A tryptophan near the end of the chain joins a proline, a leucine, a phenylalanine and several valines in a nonpolar patch, edged with charged residues, on the PRC barrel domain of ribosome maturation factor RimM from Nitrosomonas europaea. This patch was the target of a 116-residue nanobody. Every structure and binding effect described here was predicted by computation, not measured.

Target sequence: EDGYYWTDLIGISVVNMQGEPLGTVAGLFETGANDVLRVRLSGSSKDELIPFVDQVIRQVDLESRQITVDWELGY

Starting nanobody: QLQLVESGGGLVQAGGSLRLSCTASGSIGAMGWFRQGPGKEREFVAVINWSGTSTYYVDSVKGRFTISRDNAKNTLYLQMNSLKSEDTAVYYCAALSDPDTERLYWGKGTRVTVSS

The two are predicted to dock like this:
Amino acid sequence: EDGYYWTDLIGISVVNMQGEPLGTVAGLFETGANDVLRVRLSGSSKDELIPFVDQVIRQVDLESRQITVDWELGY
Amino acid sequence: QLQLVESGGGLVQAGGSLRLSCTASGSIGAMGWFRQGPGKEREFVAVINWSGTSTYYVDSVKGRFTISRDNAKNTLYLQMNSLKSEDTAVYYCAALSDPDTERLYWGKGTRVTVSS
Repeated sequence: EDGYYWTDLIGISVVNMQGEPLGTVAGLFETGANDVLRVRLSGSSKDELIPFVDQVIRQVDLESRQITVDWELGY
Repeated sequence: QLQLVESGGGLVQAGGSLRLSCTASGSIGAMGWFRQGPGKEREFVAVINWSGTSTYYVDSVKGRFTISRDNAKNTLYLQMNSLKSEDTAVYYCAALSDPDTERLYWGKGTRVTVSS
């Protein structure tokens, strides 16, 4: 399984299913069987924890440097 | 330095319910529940955004568990219904603190044992 080095994900744009920009990847936490993205929200000092699982991470496009997530902002 | 304290674990029969709480010592951002079963890696259970308007659950608990938060009390909850033996685990609360967002803080865990 060719995966992603977590450093390749830093700075990638994060958009929701409607194409709305949410923020950028600021880090990744290795929490055991699953990883969790830390996403710095656009225009905010708050970060979001987004589970790095297929049900939430709908597309990872390293060429365009964009991740599409099924997630809504809380802020 | 953020401290997280879980409570509410215990022994329960299959089909039963428990409510877990996690109280934080300071301001918290995004939070979630994780669990580690016997001989298994820690796995994601549920996450809730800061305002409580967006939640996500791993498929194995969807429809049975409910995550919620009370920001006035810096407290995260997990209502666990229709418990199954495979839900047996140590449950951990995790959170980002504000302003130290580069570190994920973990509680010490609370044990849930589901007997058949």

Numbering runs sequentially along each chain, not by an antibody scheme. In the starting model, the nanobody's Phe34, Phe44, Val47 and Tyr56 covered the target surface from Val36 through Pro51 to Trp71, while its Leu96 and Leu104 lay against the target's Phe29 and Leu49. Each step mutated the best nanobody so far, called the parent, and was judged against it.

L96K was expected to reduce affinity sharply. Leu96 had rested on the target's Phe29, Arg38, Asp47 and Leu49, and with lysine no reliable complex could be modelled. Placing a charge beside two nonpolar side chains and an arginine probably cost more than the aspartate could repay.

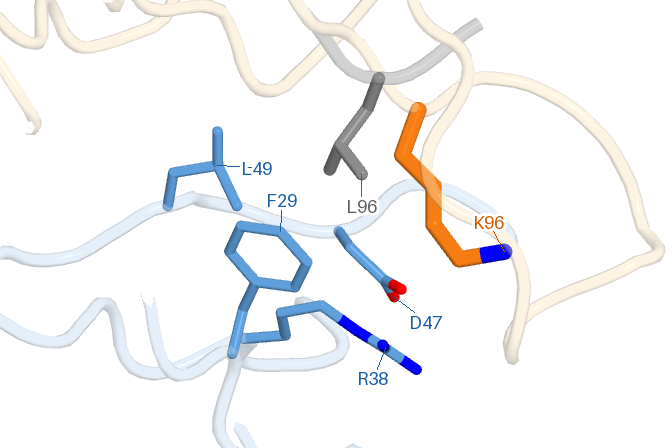
L96K beside target Phe29, Arg38, Asp47 and Leu49, with the old side chain gray, the new one orange and the target's residues blue. Each close-up shows one of several predicted models, with close polar atoms joined by dashes; the description keeps to bonds found in a majority of the models.

L104R was also expected to reduce affinity greatly. The binding mode became uncertain, plausibly because a charged guanidinium group made a poor substitute for leucine against the target's Phe29 and Leu49.

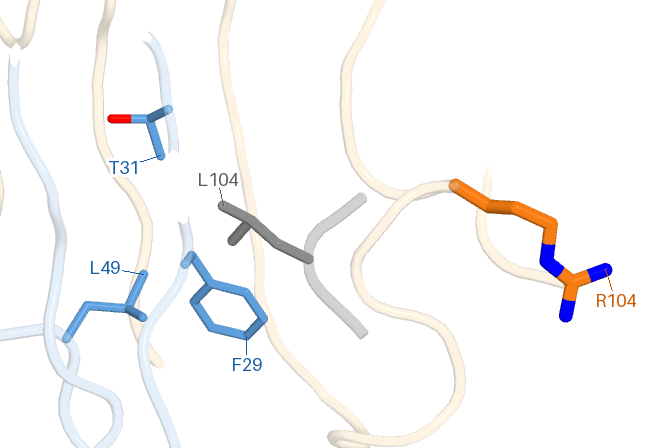
L104R laid onto the parent's pose, near target Phe29, Thr31 and Leu49.

For S51H+L96F, the prediction was reduced affinity. Ser51 had touched the target's Gly74, but the variant could not be placed with confidence. Phenylalanine kept position 96 nonpolar and may simply have been the wrong shape, although the histidine could also have been responsible.

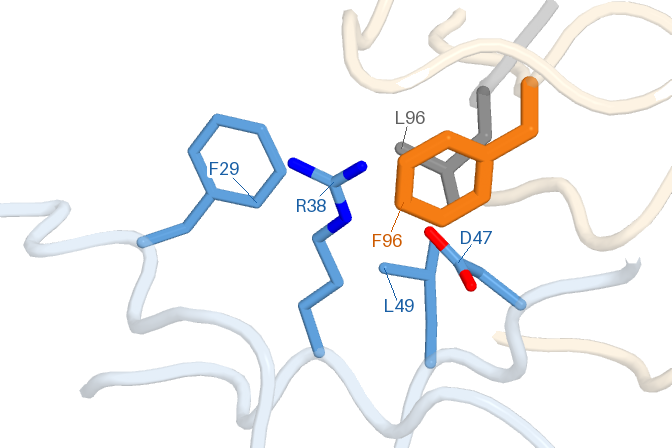
L96F among target Phe29, Arg38, Asp47 and Leu49.

L96V+E102W was expected to reduce affinity steeply, and gave no dependable structure. Valine shortened the reach of position 96, while a bulky indole replaced a glutamate that had lain against the target's Arg38. Either change could have upset the fit.

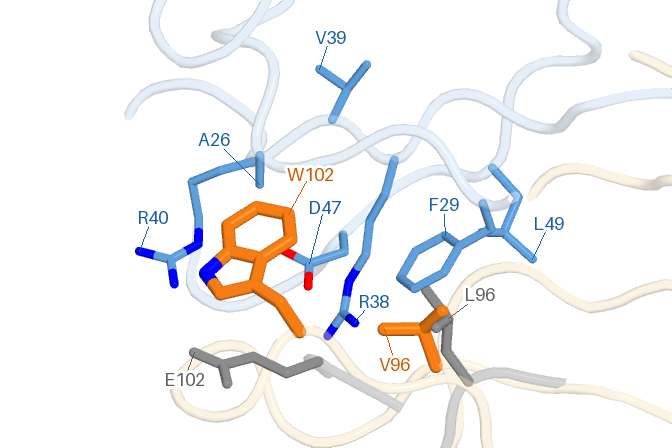
L96V and E102W with target Phe29, Arg38, Arg40, Asp47 and Leu49.

T101S was expected to enhance affinity, and the variant became the parent. Serine kept the backbone hydrogen bond to the target's Arg38 and both the hydrogen bond and the packing with Asp47, but gave up threonine's bond to Arg40. Elsewhere, the nanobody's Thr53 replaced Ser51 against target Gly74. These contacts did not clearly explain the gain, though losing a methyl group may have eased crowding.

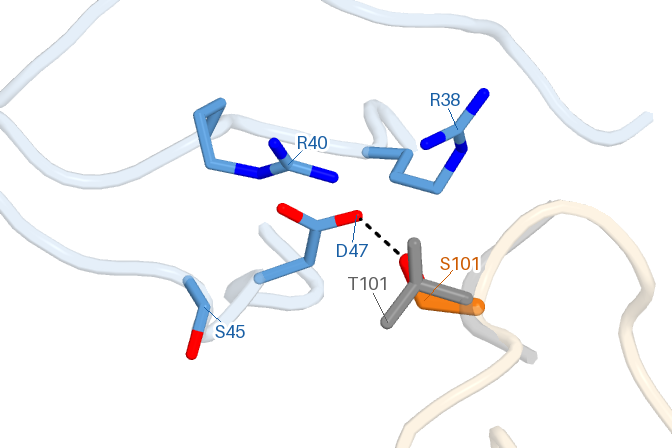
T101S beside target Arg38, Arg40, Ser45 and Asp47.

With W50Q+S101E came a large predicted reduction in affinity. Trp50 had leaned on the target's Lys46, and Ser101 had bonded to its Asp47. No trustworthy pose emerged, but repulsion between the new glutamate and that aspartate was one possible cause, and loss of the indole another.

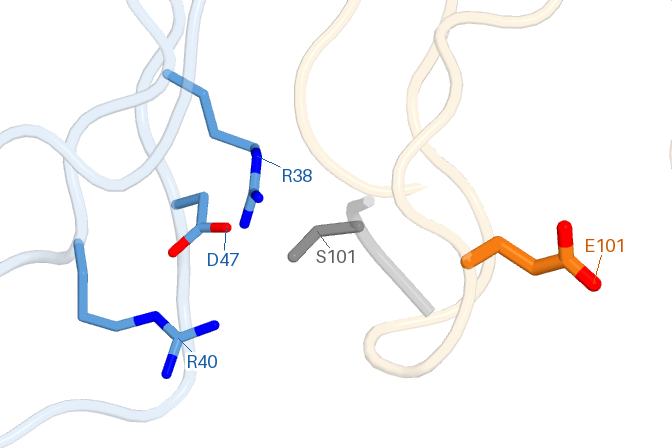
S101E laid onto the parent's pose, near target Arg38, Arg40 and Asp47.

L96I+S101I was expected to reduce affinity severely, leaving the docking unresolved. One isoleucine moved the branch point of a side chain that had fitted against target Phe29 and Leu49. The other removed the hydroxyl offered to target Asp47. Their effects could not be separated.

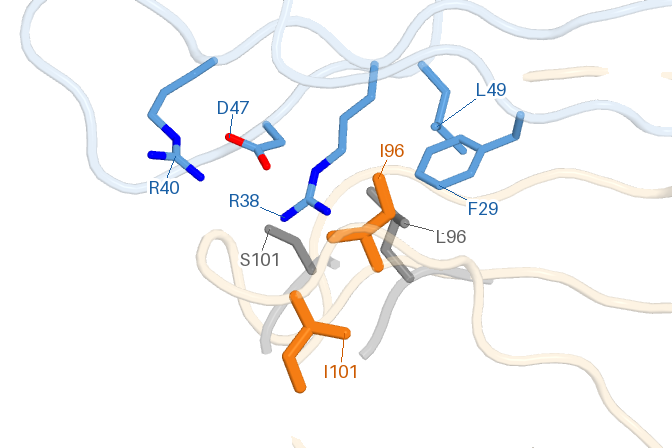
L96I and S101I with target Phe29, Arg38, Arg40, Asp47 and Leu49.

M31A+S54T was expected to enhance affinity, and both mutations were carried forward. Position 31 only grazed the target's Leu49 before and after. Ser54 had hydrogen-bonded to the backbone of target Glu72, whereas threonine bonded to that of Gly74 and lay against Trp71. Its extra methyl group may have suited the indole, but removing the methionine could have mattered too.

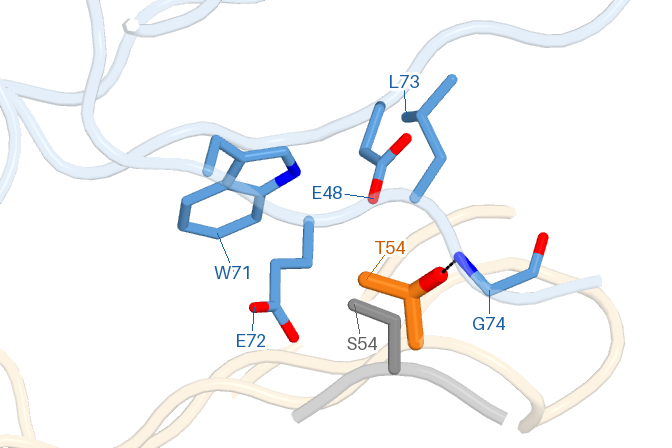
S54T near target Trp71, Glu72, Leu73 and Gly74.

A30G+W50R gave a predicted enhancement of affinity and supplied the next parent. Glycine surrendered most of alanine's contact with target Glu48 and Leu49. Arg50 still lay along the target's Lys46, despite their like charges, and now also packed against Glu48, bonded to it through its own backbone, and hydrogen-bonded to the backbone of Asp47. The nanobody's Phe44 gained contact with target Val36 and Val53, and its Asn49 with Trp71. Together the mutations may have let the surfaces settle closer.

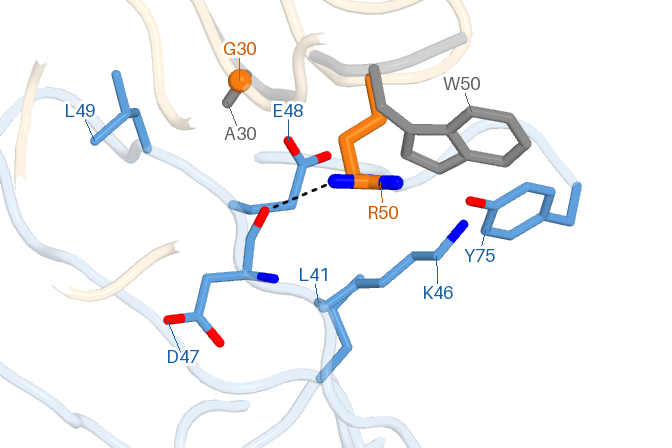
A30G and W50R, with the old binder laid onto the new pose, near target Lys46, Asp47, Glu48 and Leu49.

G30T+S101Y was expected to reduce affinity greatly. Thr30 added hydrogen bonds to the target's Glu48 and the backbone of Leu49, but Tyr101 lay against target Lys46 and Asp47 without serine's bond to the aspartate. The contacts just gained by the nanobody's Phe44 and Asn49 disappeared, suggesting that the added bulk had shifted the interface.

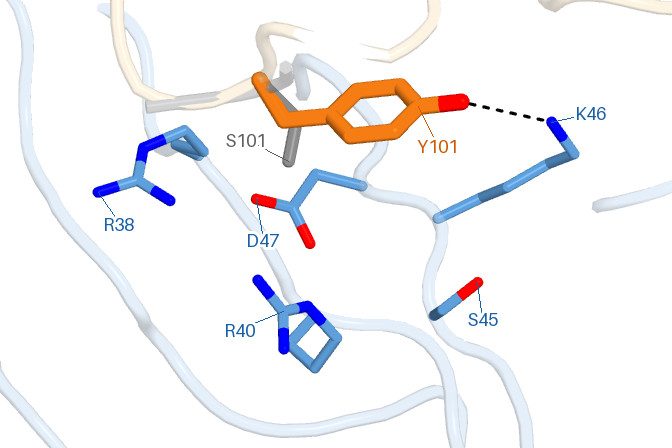
S101Y beside target Arg38, Arg40, Lys46 and Asp47.

Affinity was predicted to fall with R50K+S101V. Lysine kept the backbone hydrogen bond to target Glu48 but turned toward Gly74 and Tyr75, abandoning the backbone of Asp47. Val101 found no lasting contact, and the nanobody's Asp100 came close to target Asp47, probably an unfavorable meeting of two acids.

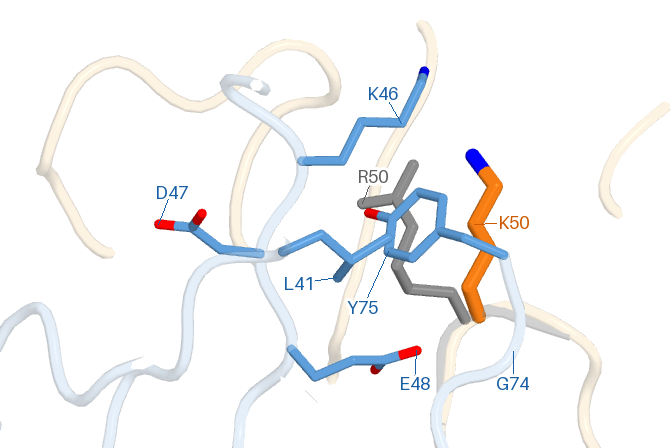
R50K with target Lys46, Asp47, Glu48, Gly74 and Tyr75.

T54M+S101W was likewise expected to reduce affinity. Methionine still touched the target's Trp71 but lost the hydrogen bond that Thr54, in this parent, made to the backbone of Glu72. Trp101 covered target Lys46 and Asp47 without bonding to the latter, and the salt bridge from nanobody Asp98 to Lys46 was lost. Extra packing seemed a poor exchange for these polar links.

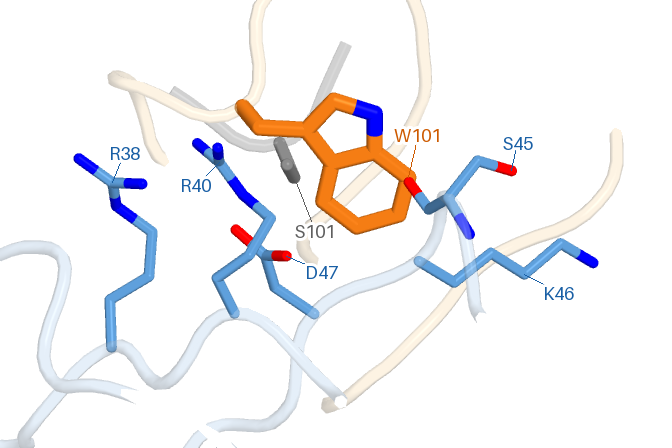
S101W beside target Arg38, Arg40, Lys46 and Asp47.

V47L+L104Y brought a large expected reduction in affinity. Leu47 kept contact with the target's Pro51 but traded Trp71 for Val36, while Tyr104 retained target Phe29 and lost Leu49. The nanobody's Arg42 and Trp106 also lost contacts with target Thr31, so one or both larger residues may have displaced their neighbors.

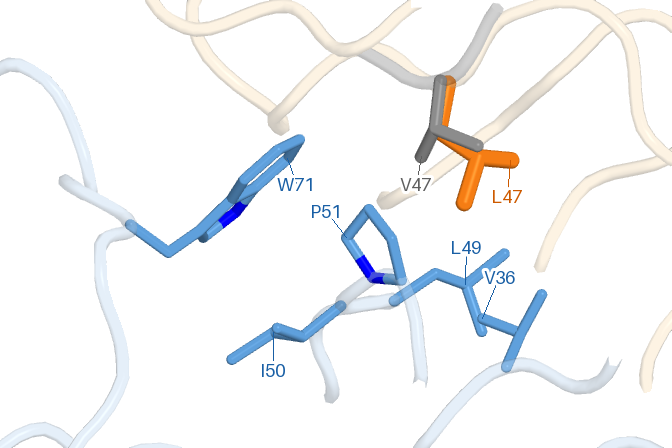
V47L among target Val36, Leu49, Pro51 and Trp71.

G30W+R50N was expected to reduce affinity sharply. Trp30 reached the target's Val36 and Leu49 and bonded to the latter's backbone. Asn50, however, merely brushed target Lys46, leaving none of arginine's links to Asp47 and Glu48. That loss, or the strain of accommodating an indole, presumably outweighed the new contacts.

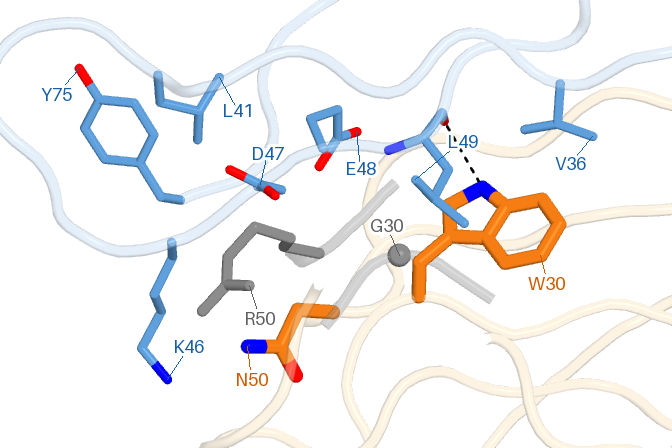
G30W and R50N with target Val36, Lys46, Asp47, Glu48 and Leu49.

For G30T+D98E, predicted affinity was again much reduced. Thr30 hydrogen-bonded to target Glu48, but the nanobody's Arg50 lost its bonds to that residue and to Asp47. Glu98, although it carried the same charge as aspartate, no longer formed the salt bridge with target Lys46, which suggested that this pairing depended on length as well as charge.

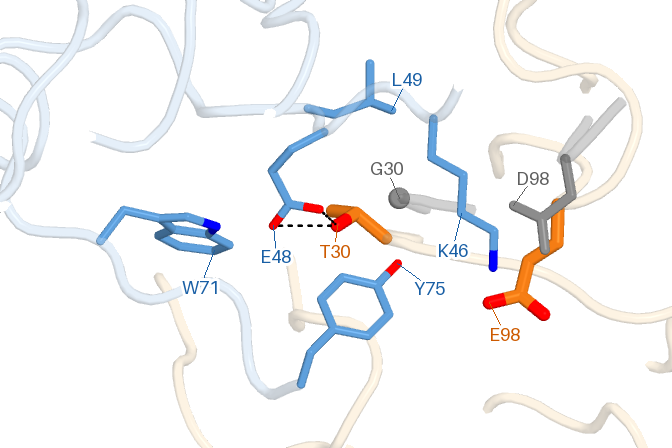
G30T and D98E near target Lys46, Glu48, Leu49 and Tyr75.

L104E was expected to reduce affinity. Glutamate stayed against the target's Phe29 but left Leu49, and the salt bridge between nanobody Asp98 and target Lys46 broke. Like arginine and tyrosine before it, glutamate appeared unable to replace leucine's compact nonpolar fit.

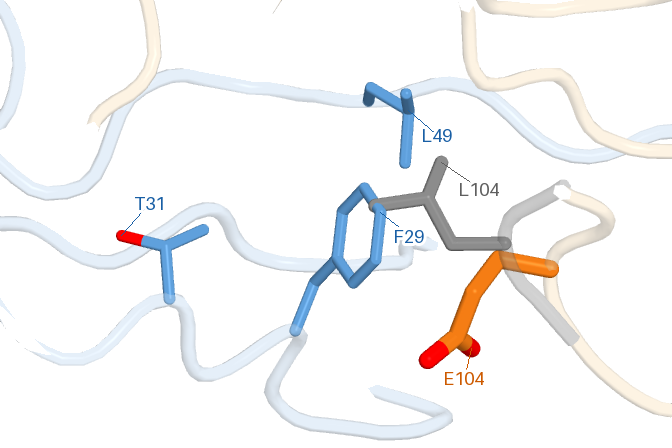
L104E beside target Phe29, Thr31 and Leu49.

The best design overall carried A30G+M31A+W50R+S54T+T101S. Its interface was modelled with confidence, and the mutations together were expected to enhance affinity greatly over the starting nanobody.

Final nanobody: QLQLVESGGGLVQAGGSLRLSCTASGSIGGAGWFRQGPGKEREFVAVINRSGTTTYYVDSVKGRFTISRDNAKNTLYLQMNSLKSEDTAVYYCAALSDPDSERLYWGKGTRVTVSS

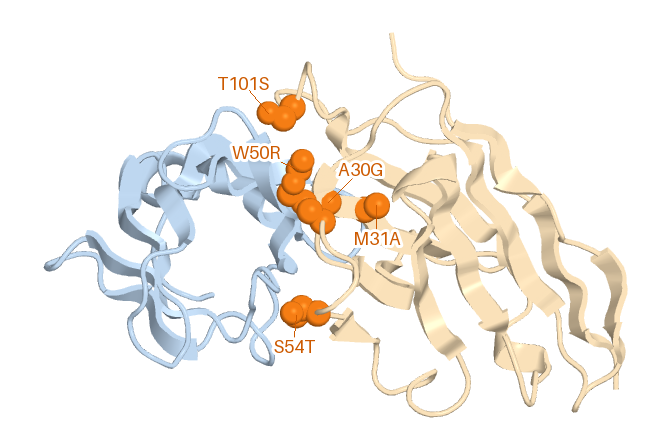
The whole final complex, with the target pale blue, the nanobody pale orange and the side chains that differ from the start as orange spheres.

The predictions favored a binder that covered the nonpolar patch with closely fitted side chains. Leucines at positions 96 and 104 lay over the target's Phe29 and Leu49, while the binder's Phe34, Phe44, Val47 and Tyr56 spanned the surface around target Val36, Pro51 and Trp71, although those aromatic positions were never varied. The clearest thing to avoid was a charge in place of either leucine, since each such mutation tried lowered predicted affinity on its own. Uncharged replacements also fared badly, but only in combination with other mutations.

Around the patch, the predictions favored well-placed polar groups on the binder: a small hydroxyl at 101 for target Asp47, aspartate at 98 for Lys46, threonine at 54 beside Trp71, and arginine at 50 along the stretch from Lys46 to Glu48, accompanied by small residues at 30 and 31. Of these, only serine at 101 was shown to help by itself. Every variant that enlarged position 30 or replaced Ser101 was expected to bind less well, even when it made new contacts, so the models favored keeping those positions small and preserving the hydrogen bonds around them.